# Editing a nanobody against a staphylococcal SH3b protein

The starting design was a 124-residue nanobody modelled against an SH3b domain-containing protein from Staphylococcaceae.

Target sequence: MSEQATFKVGSEQIAVHMIGPFVNMAISGWLQPGESIKYDEVMLQDGHVWVGYDSYNGRRYLPIRTWNRVAPPNHGVGSLWGVIK

Starting design: DVQLVESGGGLVQPGGSLRLSCAASGFISSIRALGWFRQAPGKEREFIGAIEVSSGGIYYAVSEKGRFTISRDNSKNTLYLQMNSLRPEDTAVYYCAASVYRSTGGRSHTEFYWGQGTLVTVSS

A model of the two together, with the target as the first chain:
């Protein structure tokens, strides 16, 4: 699903994943509290809501809250791990 | 669209080796990554490793270091998983997956295509 917005990390760091939106996929780094990324994709996968964005070294995937695996229109069940602007 | 067909699964004794293949067809130029997953009975699907197409980089899950090797034959659009020193714990259905990044009508998204899976049984 396409969506263009900025996500700012809240109080805890979040792992940035390569290749695809799965928690077990390789981690390329961590976003620290207060760091922001501009994303262009939202995905419901692997028990999470993910955002996708282009980084200088490839496509990256960041989980931003949990998801109960029930198809939309529910948006997610856990607290957002940051702020969307 | 992308189609993935796995082959090479079967019954093998502990300590044995097996090579799985995944043939990719369709709009393969849109594939960003090709990888292997597995699902053992009663467990969630587990990432094994993948090749990132643009860089050629190969990435493995930490738990699979040293026994499994991923390779790709670009001329045949075929992904391989070489499994050595097999153990009963490796018994699972093995899945090939493709990560595809699509941009349609100004909208962008990642899609995953899964193969049917191929069963590997390691029997003592």
């Amino acid at each position: 699903m396409s969506e263009q917005a900025t996500f700012k990390v809240g109080s805890e760091q979040i792992a940035v994943h390569m290749i695809g939106p799965f928690v077990n996929m390789a981690i390329s780094g961590w976003l620290q509290p207060g760091e922001s990324i501009k994303y262009d994709e939202v995905m419901l996968q692997d028990g999470h809501v993910w955002v996708g964005y282009d980084s200088y070294n490839g496509r990256r995937y960041l989980p931003i809250r949990t998801w109960n695996r029930v198809a939309p229109p529910n948006h997610g069940v856990g607290s957002l791990w940051g702020v969307i602007k | 669209d992308v189609q993935l067909v796995e082959s090479g699964g079967g019954l093998v004794q502990p300590g044995g080796s097996l090579r799985l293949s995944c043939a990719a067809s369709g709009f393969i130029s849109s594939i960003r990554a090709l990888g292997w997953f597995r699902q053992a009975p009663g467990k969630e699907r587990e990432f094994i490793g993948a090749i990132e197409v643009s860089s050629g980089g190969i990435y493995y899950a930490v738990s699979e270091k040293g026994r499994f090797t991923i390779s790709r034959d670009n001329s045949k659009n075929t992904l391989y998983l070489q499994m050595n020193s097999l153990r009963p714990e490796d018994t699972a259905v093995y899945y090939c997956a493709a990560s595809v990044y699509r941009s349609t009508g100004g909208r962008s998204h990642t899609e995953f295509y899964w193969g049917q899976g191929t069963l590997v049984t390691v029997s003592s």

All structures and outcomes here are computed predictions, untested by experiment. Residues are numbered sequentially along each chain, not by an antibody scheme.

The binder covered two patches. Its A33, F37, F47, A50, Y59 and F112 gathered around a largely hydrophobic target loop running from M18 to A26. Its third binding loop, CDR3, also reached the target's more polar strands, around E41, R59 and Y61. Each mutant was compared with the reference, meaning the best design so far, initially the starting design.

## T110→R

T110→R gave looser predicted binding than the reference. In CDR3, T110 had hydrogen-bonded to target E41 through both backbone and side chain, and to target Y61, against which it also rested. With arginine, the binder could not be placed reliably, suggesting that a long side chain suited this spot poorly.

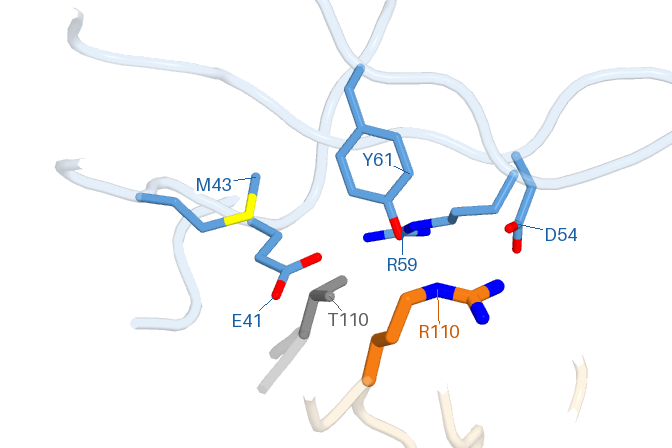
T110→R, with the old side chain gray, the new one orange, and target E41, M43, D54, R59 and Y61 blue. Only one of the repeated predictions is pictured each time, with dashes for its possible hydrogen bonds; the text counts only contacts that most of the models share.

## S29→F and S108→R

Making S29→F and S108→R together would probably leave binding about the same, so neither was kept. Binder position 29, in CDR1, had no lasting target contact with either side chain. Position 108 held its hydrogen bond to target S2 through the backbone, which arginine could supply as well as serine.

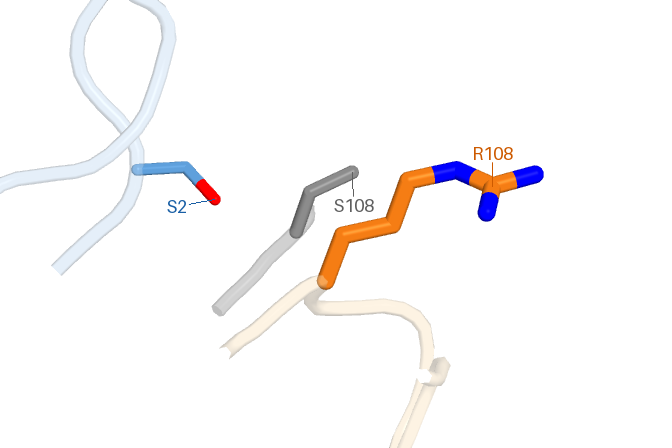
S108→R beside target S2.

## T110→W

Predicted engagement of the target waned with T110→W, and no dependable pose emerged. The bulky indole presumably could not reproduce threonine's close hydrogen bonds to target E41 and Y61.

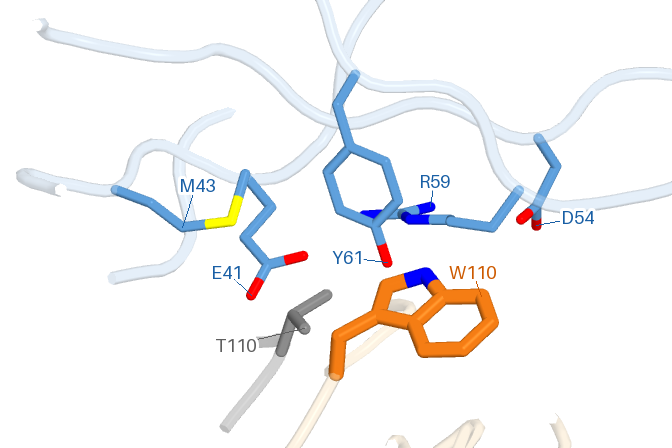
T110→W among target E41, M43, D54, R59 and Y61.

## T110→L

With T110→L in place, the binder was predicted to underperform the reference, and its placement was again uncertain. Leucine is much smaller than tryptophan but also lacks a hydroxyl, hinting that threonine's polar contacts mattered alongside its size.

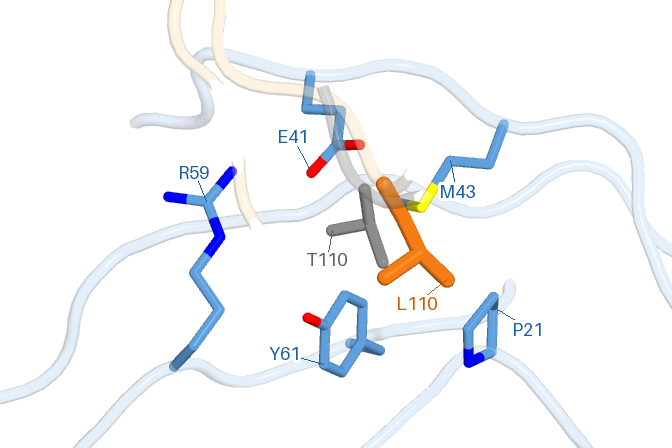
T110→L laid onto the earlier design's pose, with target P21, E41, M43, R59 and Y61.

## S99→F

The predictions placed S99→F far above the reference. Serine at this CDR3 position had made a hydrogen bond to the backbone of target I19. Phenylalanine gave that up and nestled against target I19, G20, F22 and M25, while binder F112 gained contact with target Q45. Covering the hydrophobic loop with a nonpolar ring was apparently worth much more than the lost bond. This mutant became the reference.

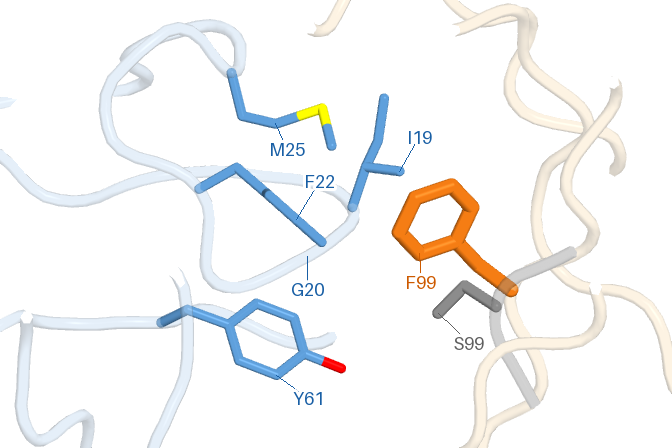
S99→F with target I19, G20, F22, M25 and Y61.

## G106→P

G106→P produced roughly equivalent modelled binding and was not retained. Glycine had only grazed target Q4, and proline found no consistent partner. Stiffening this peripheral part of CDR3 seemed to matter little.

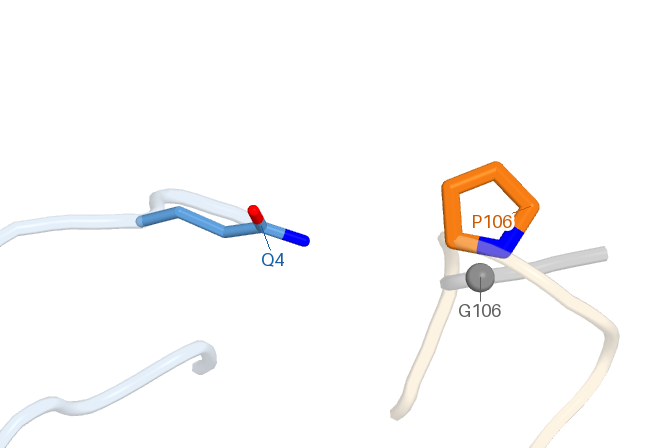
G106→P near target Q4.

## F99→Y

If F99→Y were made, binding would be expected to suffer severely. Phenylalanine's fit against the target loop gave way to an unreliable pose. Tyrosine adds only a hydroxyl, so the likely problem was crowding, or burial of a polar group without a partner.

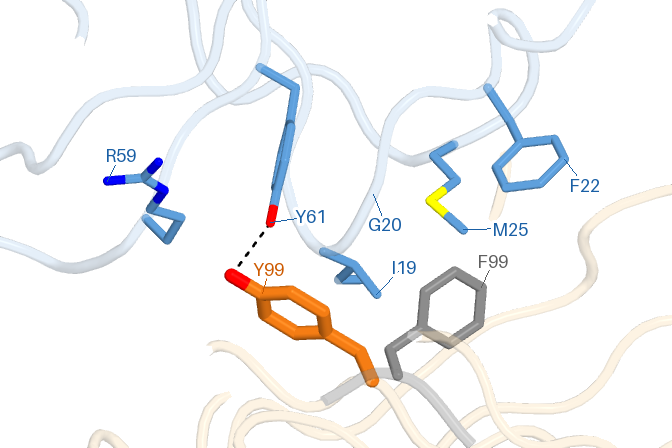
F99→Y with target I19, G20, F22, M25, R59 and Y61.

## Y59→L

Modelled engagement weakened with Y59→L. In CDR2, tyrosine had lain across target M18, I19 and A26. Leucine kept the first two but lost A26, suggesting that the longer aromatic side chain helped span both ends of the loop.

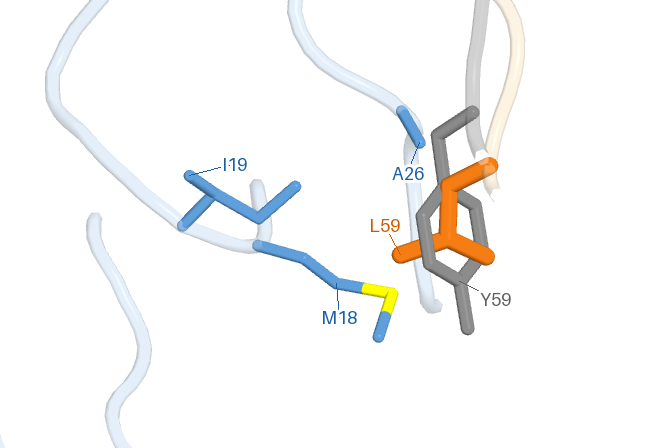
Y59→L beside target M18, I19 and A26.

## Y59→A and Y101→N

Carrying Y59→A and Y101→N, the binder fell far short of the reference in the predictions. A59 only brushed target I19 and A26, while N101 lost the hydrogen bond and packing that tyrosine had made with target R59. New contacts from binder R32 to target Y61 and binder F37 to target M25 evidently did not compensate. The cost could not be divided between the two edits.

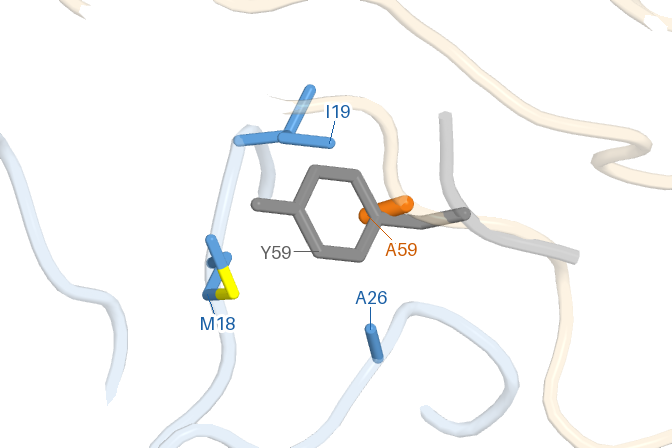
Y59→A with target M18, I19 and A26.

## H109→R and F112→I

H109→R with F112→I was computed to rank above the reference. Binder position 109 stayed in only glancing contact with target E41. F112 had touched target P21, F22 and Q45, whereas isoleucine kept only F22, which binder W114 now also contacted. The smaller side chain may have made room for that framework tryptophan, but neither edit was tried alone. Both joined F99 in the new reference.

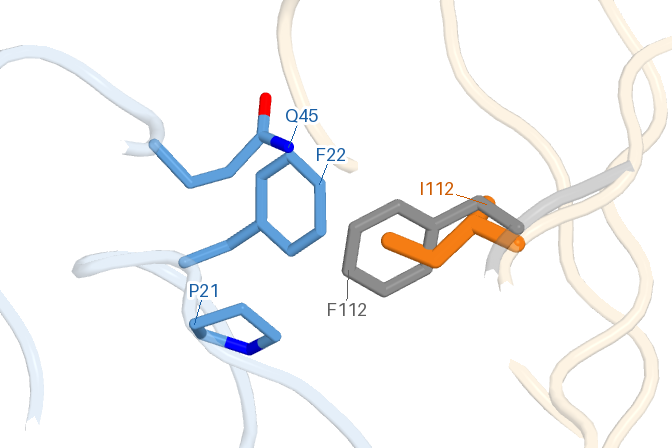
F112→I with target P21, F22 and Q45.

## R107→F

R107→F yielded predicted binding much like the reference's and was set aside. Phenylalanine still leaned on target S2 but lost arginine's hydrogen bond to it. That bond, near the probably mobile end of the target chain, appeared to be worth little.

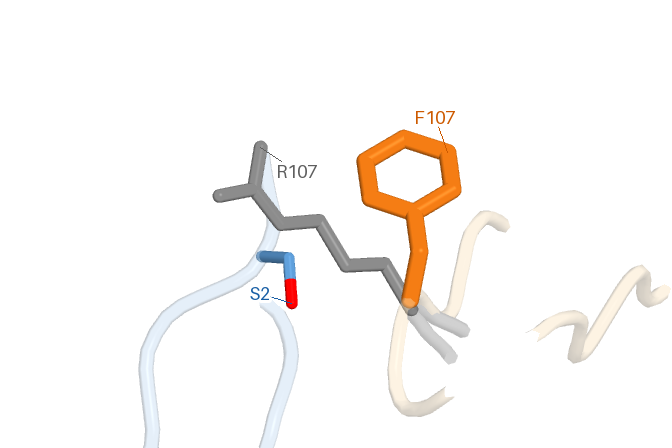
R107→F beside target S2.

## A33→V and S108→D

Together, A33→V and S108→D would be expected to compromise binding badly. Binder position 33 stayed against target I19, although binder Y59 lost target A26. S108 had been hydrogen-bonded to target D40 in this reference; aspartate instead formed a salt bridge with target R59 but sat close to the negative target D54. Charge repulsion, crowding by valine, or both could have been responsible.

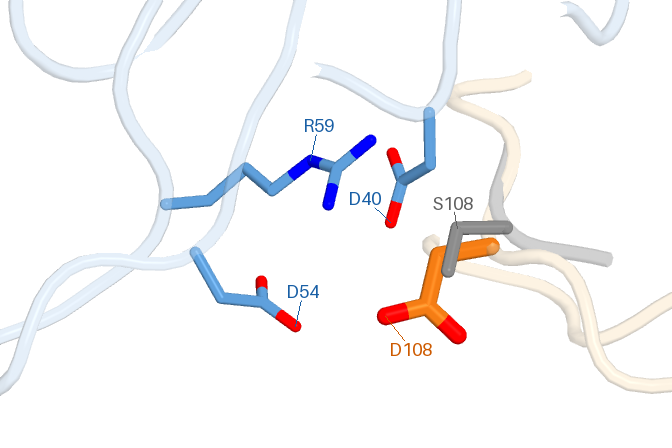
S108→D among target D40, D54 and R59.

## S108→R

Predicted engagement intensified with S108→R alone. Arginine traded serine's hydrogen bond to target D40 for packing against target D40 and R59 and a salt bridge with target D54. These gains seemingly outweighed the nearby positive charge of R59, and the mutant became the reference.

The same edit had made no clear difference alongside S29→F in the starting design, where it contacted target S2 instead. Its value probably depended on how the rest of the binder positioned it.

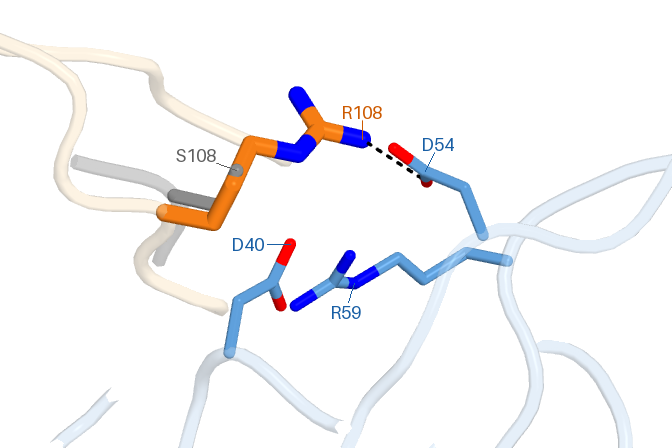
S108→R among target D40, D54 and R59.

## F99→V

With F99→V, the modelled binder greatly underperformed the reference. Valine only skimmed target I19 and Y61, and binder Y101 lost a hydrogen bond to the target I19 backbone. Despite added packing elsewhere, valine appeared too short to replace the ring.

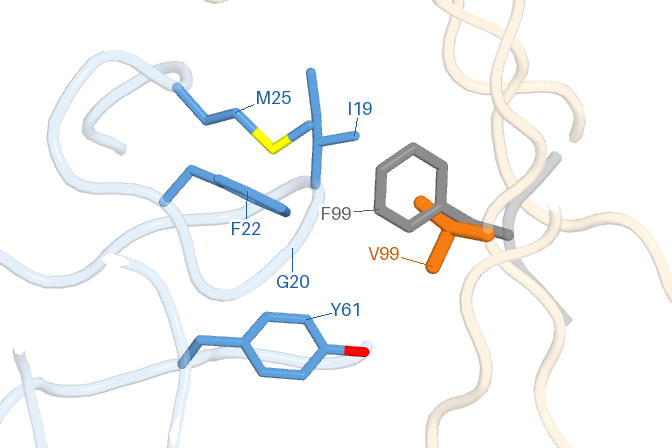
F99→V with target I19, G20, F22, M25 and Y61.

## T110→D and I112→V

The calculations put T110→D with I112→V far below the reference. Aspartate kept the backbone hydrogen bond to target E41 and a bond to target Y61, and gained a salt bridge with target R59, but it set a negative charge beside E41. V112 still touched target F22.

Nearby, binder Y101 switched its hydrogen bond from target I19 to R59, and binder R108 stopped resting on that arginine. Repulsion and rearrangement were plausible causes, though the shorter valine may have contributed.

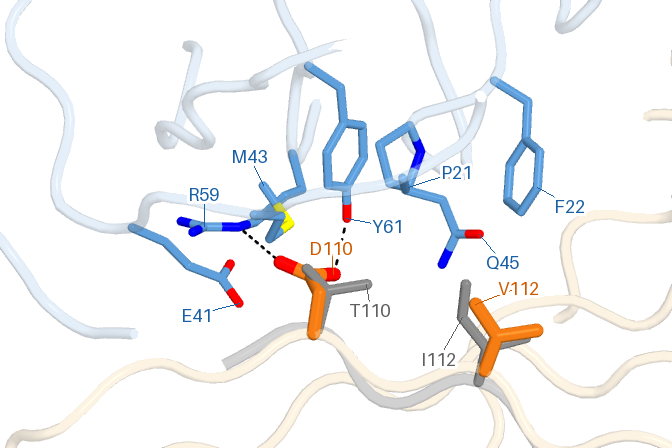
T110→D and I112→V with target P21, F22, E41, M43, Q45, R59 and Y61.

## A33→P and I112→V

A33→P with I112→V produced much looser predicted binding. Proline made fuller contact with target I19 than alanine had, but binder V112 and W114 both lost their hold on target F22, and binder E44 sat near the like-charged target D46. Either a distorted CDR1 backbone or the smaller side chain at 112 might explain the drop.

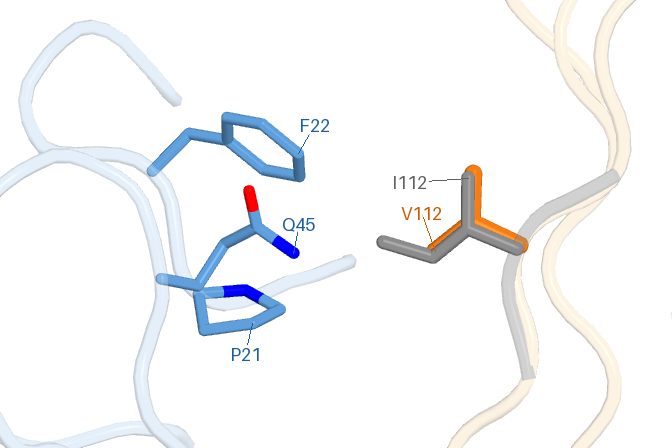
I112→V with target P21, F22 and Q45.

## F99→L and R109→K

Computed engagement fell sharply with F99→L and R109→K. Leucine made only faint contact with target I19 and P21, and binder Y101 lost its bond to the target I19 backbone. Lysine, like arginine, scarcely reached target E41, so the missing ring was the likelier cause, though it was not isolated here.

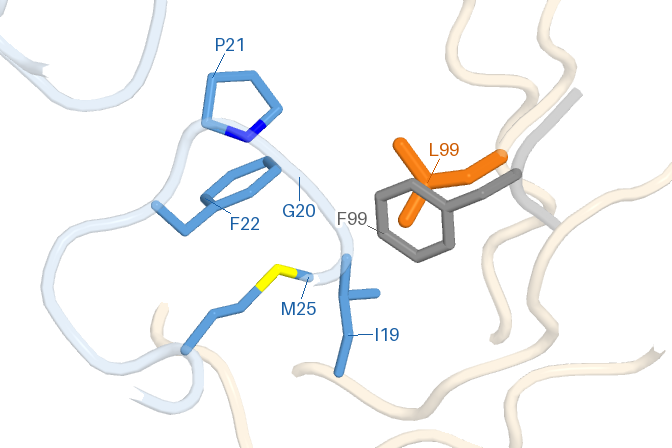
F99→L with target I19, G20, P21, F22 and M25.

## What this target wants from a binder

The best design combined S99→F, S108→R, H109→R and F112→I. It ranked far above the start, with a confidently predicted interface.

Final design: DVQLVESGGGLVQPGGSLRLSCAASGFISSIRALGWFRQAPGKEREFIGAIEVSSGGIYYAVSEKGRFTISRDNSKNTLYLQMNSLRPEDTAVYYCAAFVYRSTGGRRRTEIYWGQGTLVTVSS

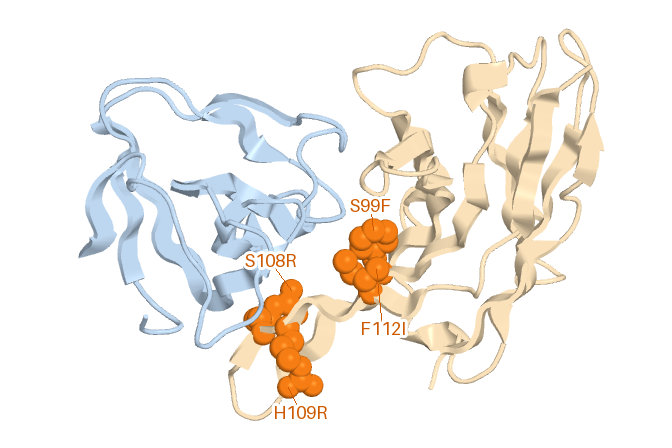
The final complex, with the target pale blue, the binder pale orange, and side chains that differ from the start as orange spheres.

Against the target's hydrophobic loop, the predictions favor phenylalanine at binder position 99 above all, supported by tyrosine at 59. They also favor I112, tried together with R109, in an arrangement where binder I112 and W114 both cover target F22.

On the polar strands, they favor a small, neutral threonine at 110 to hydrogen-bond with target E41 and Y61, and arginine at 108 where it can reach target D54. Binder Y101 links the two patches, though it was never edited alone. Positions 29, 106 and 107 appear more tolerant.

The predictions argue against smaller or hydroxyl-bearing replacements for F99, shorter side chains at 59, and bulk at 110. Less certainly, since these edits came in pairs, they disfavor aspartate at 108 or 110 beside the target's acidic residues, valine or proline at 33, and valine at 112.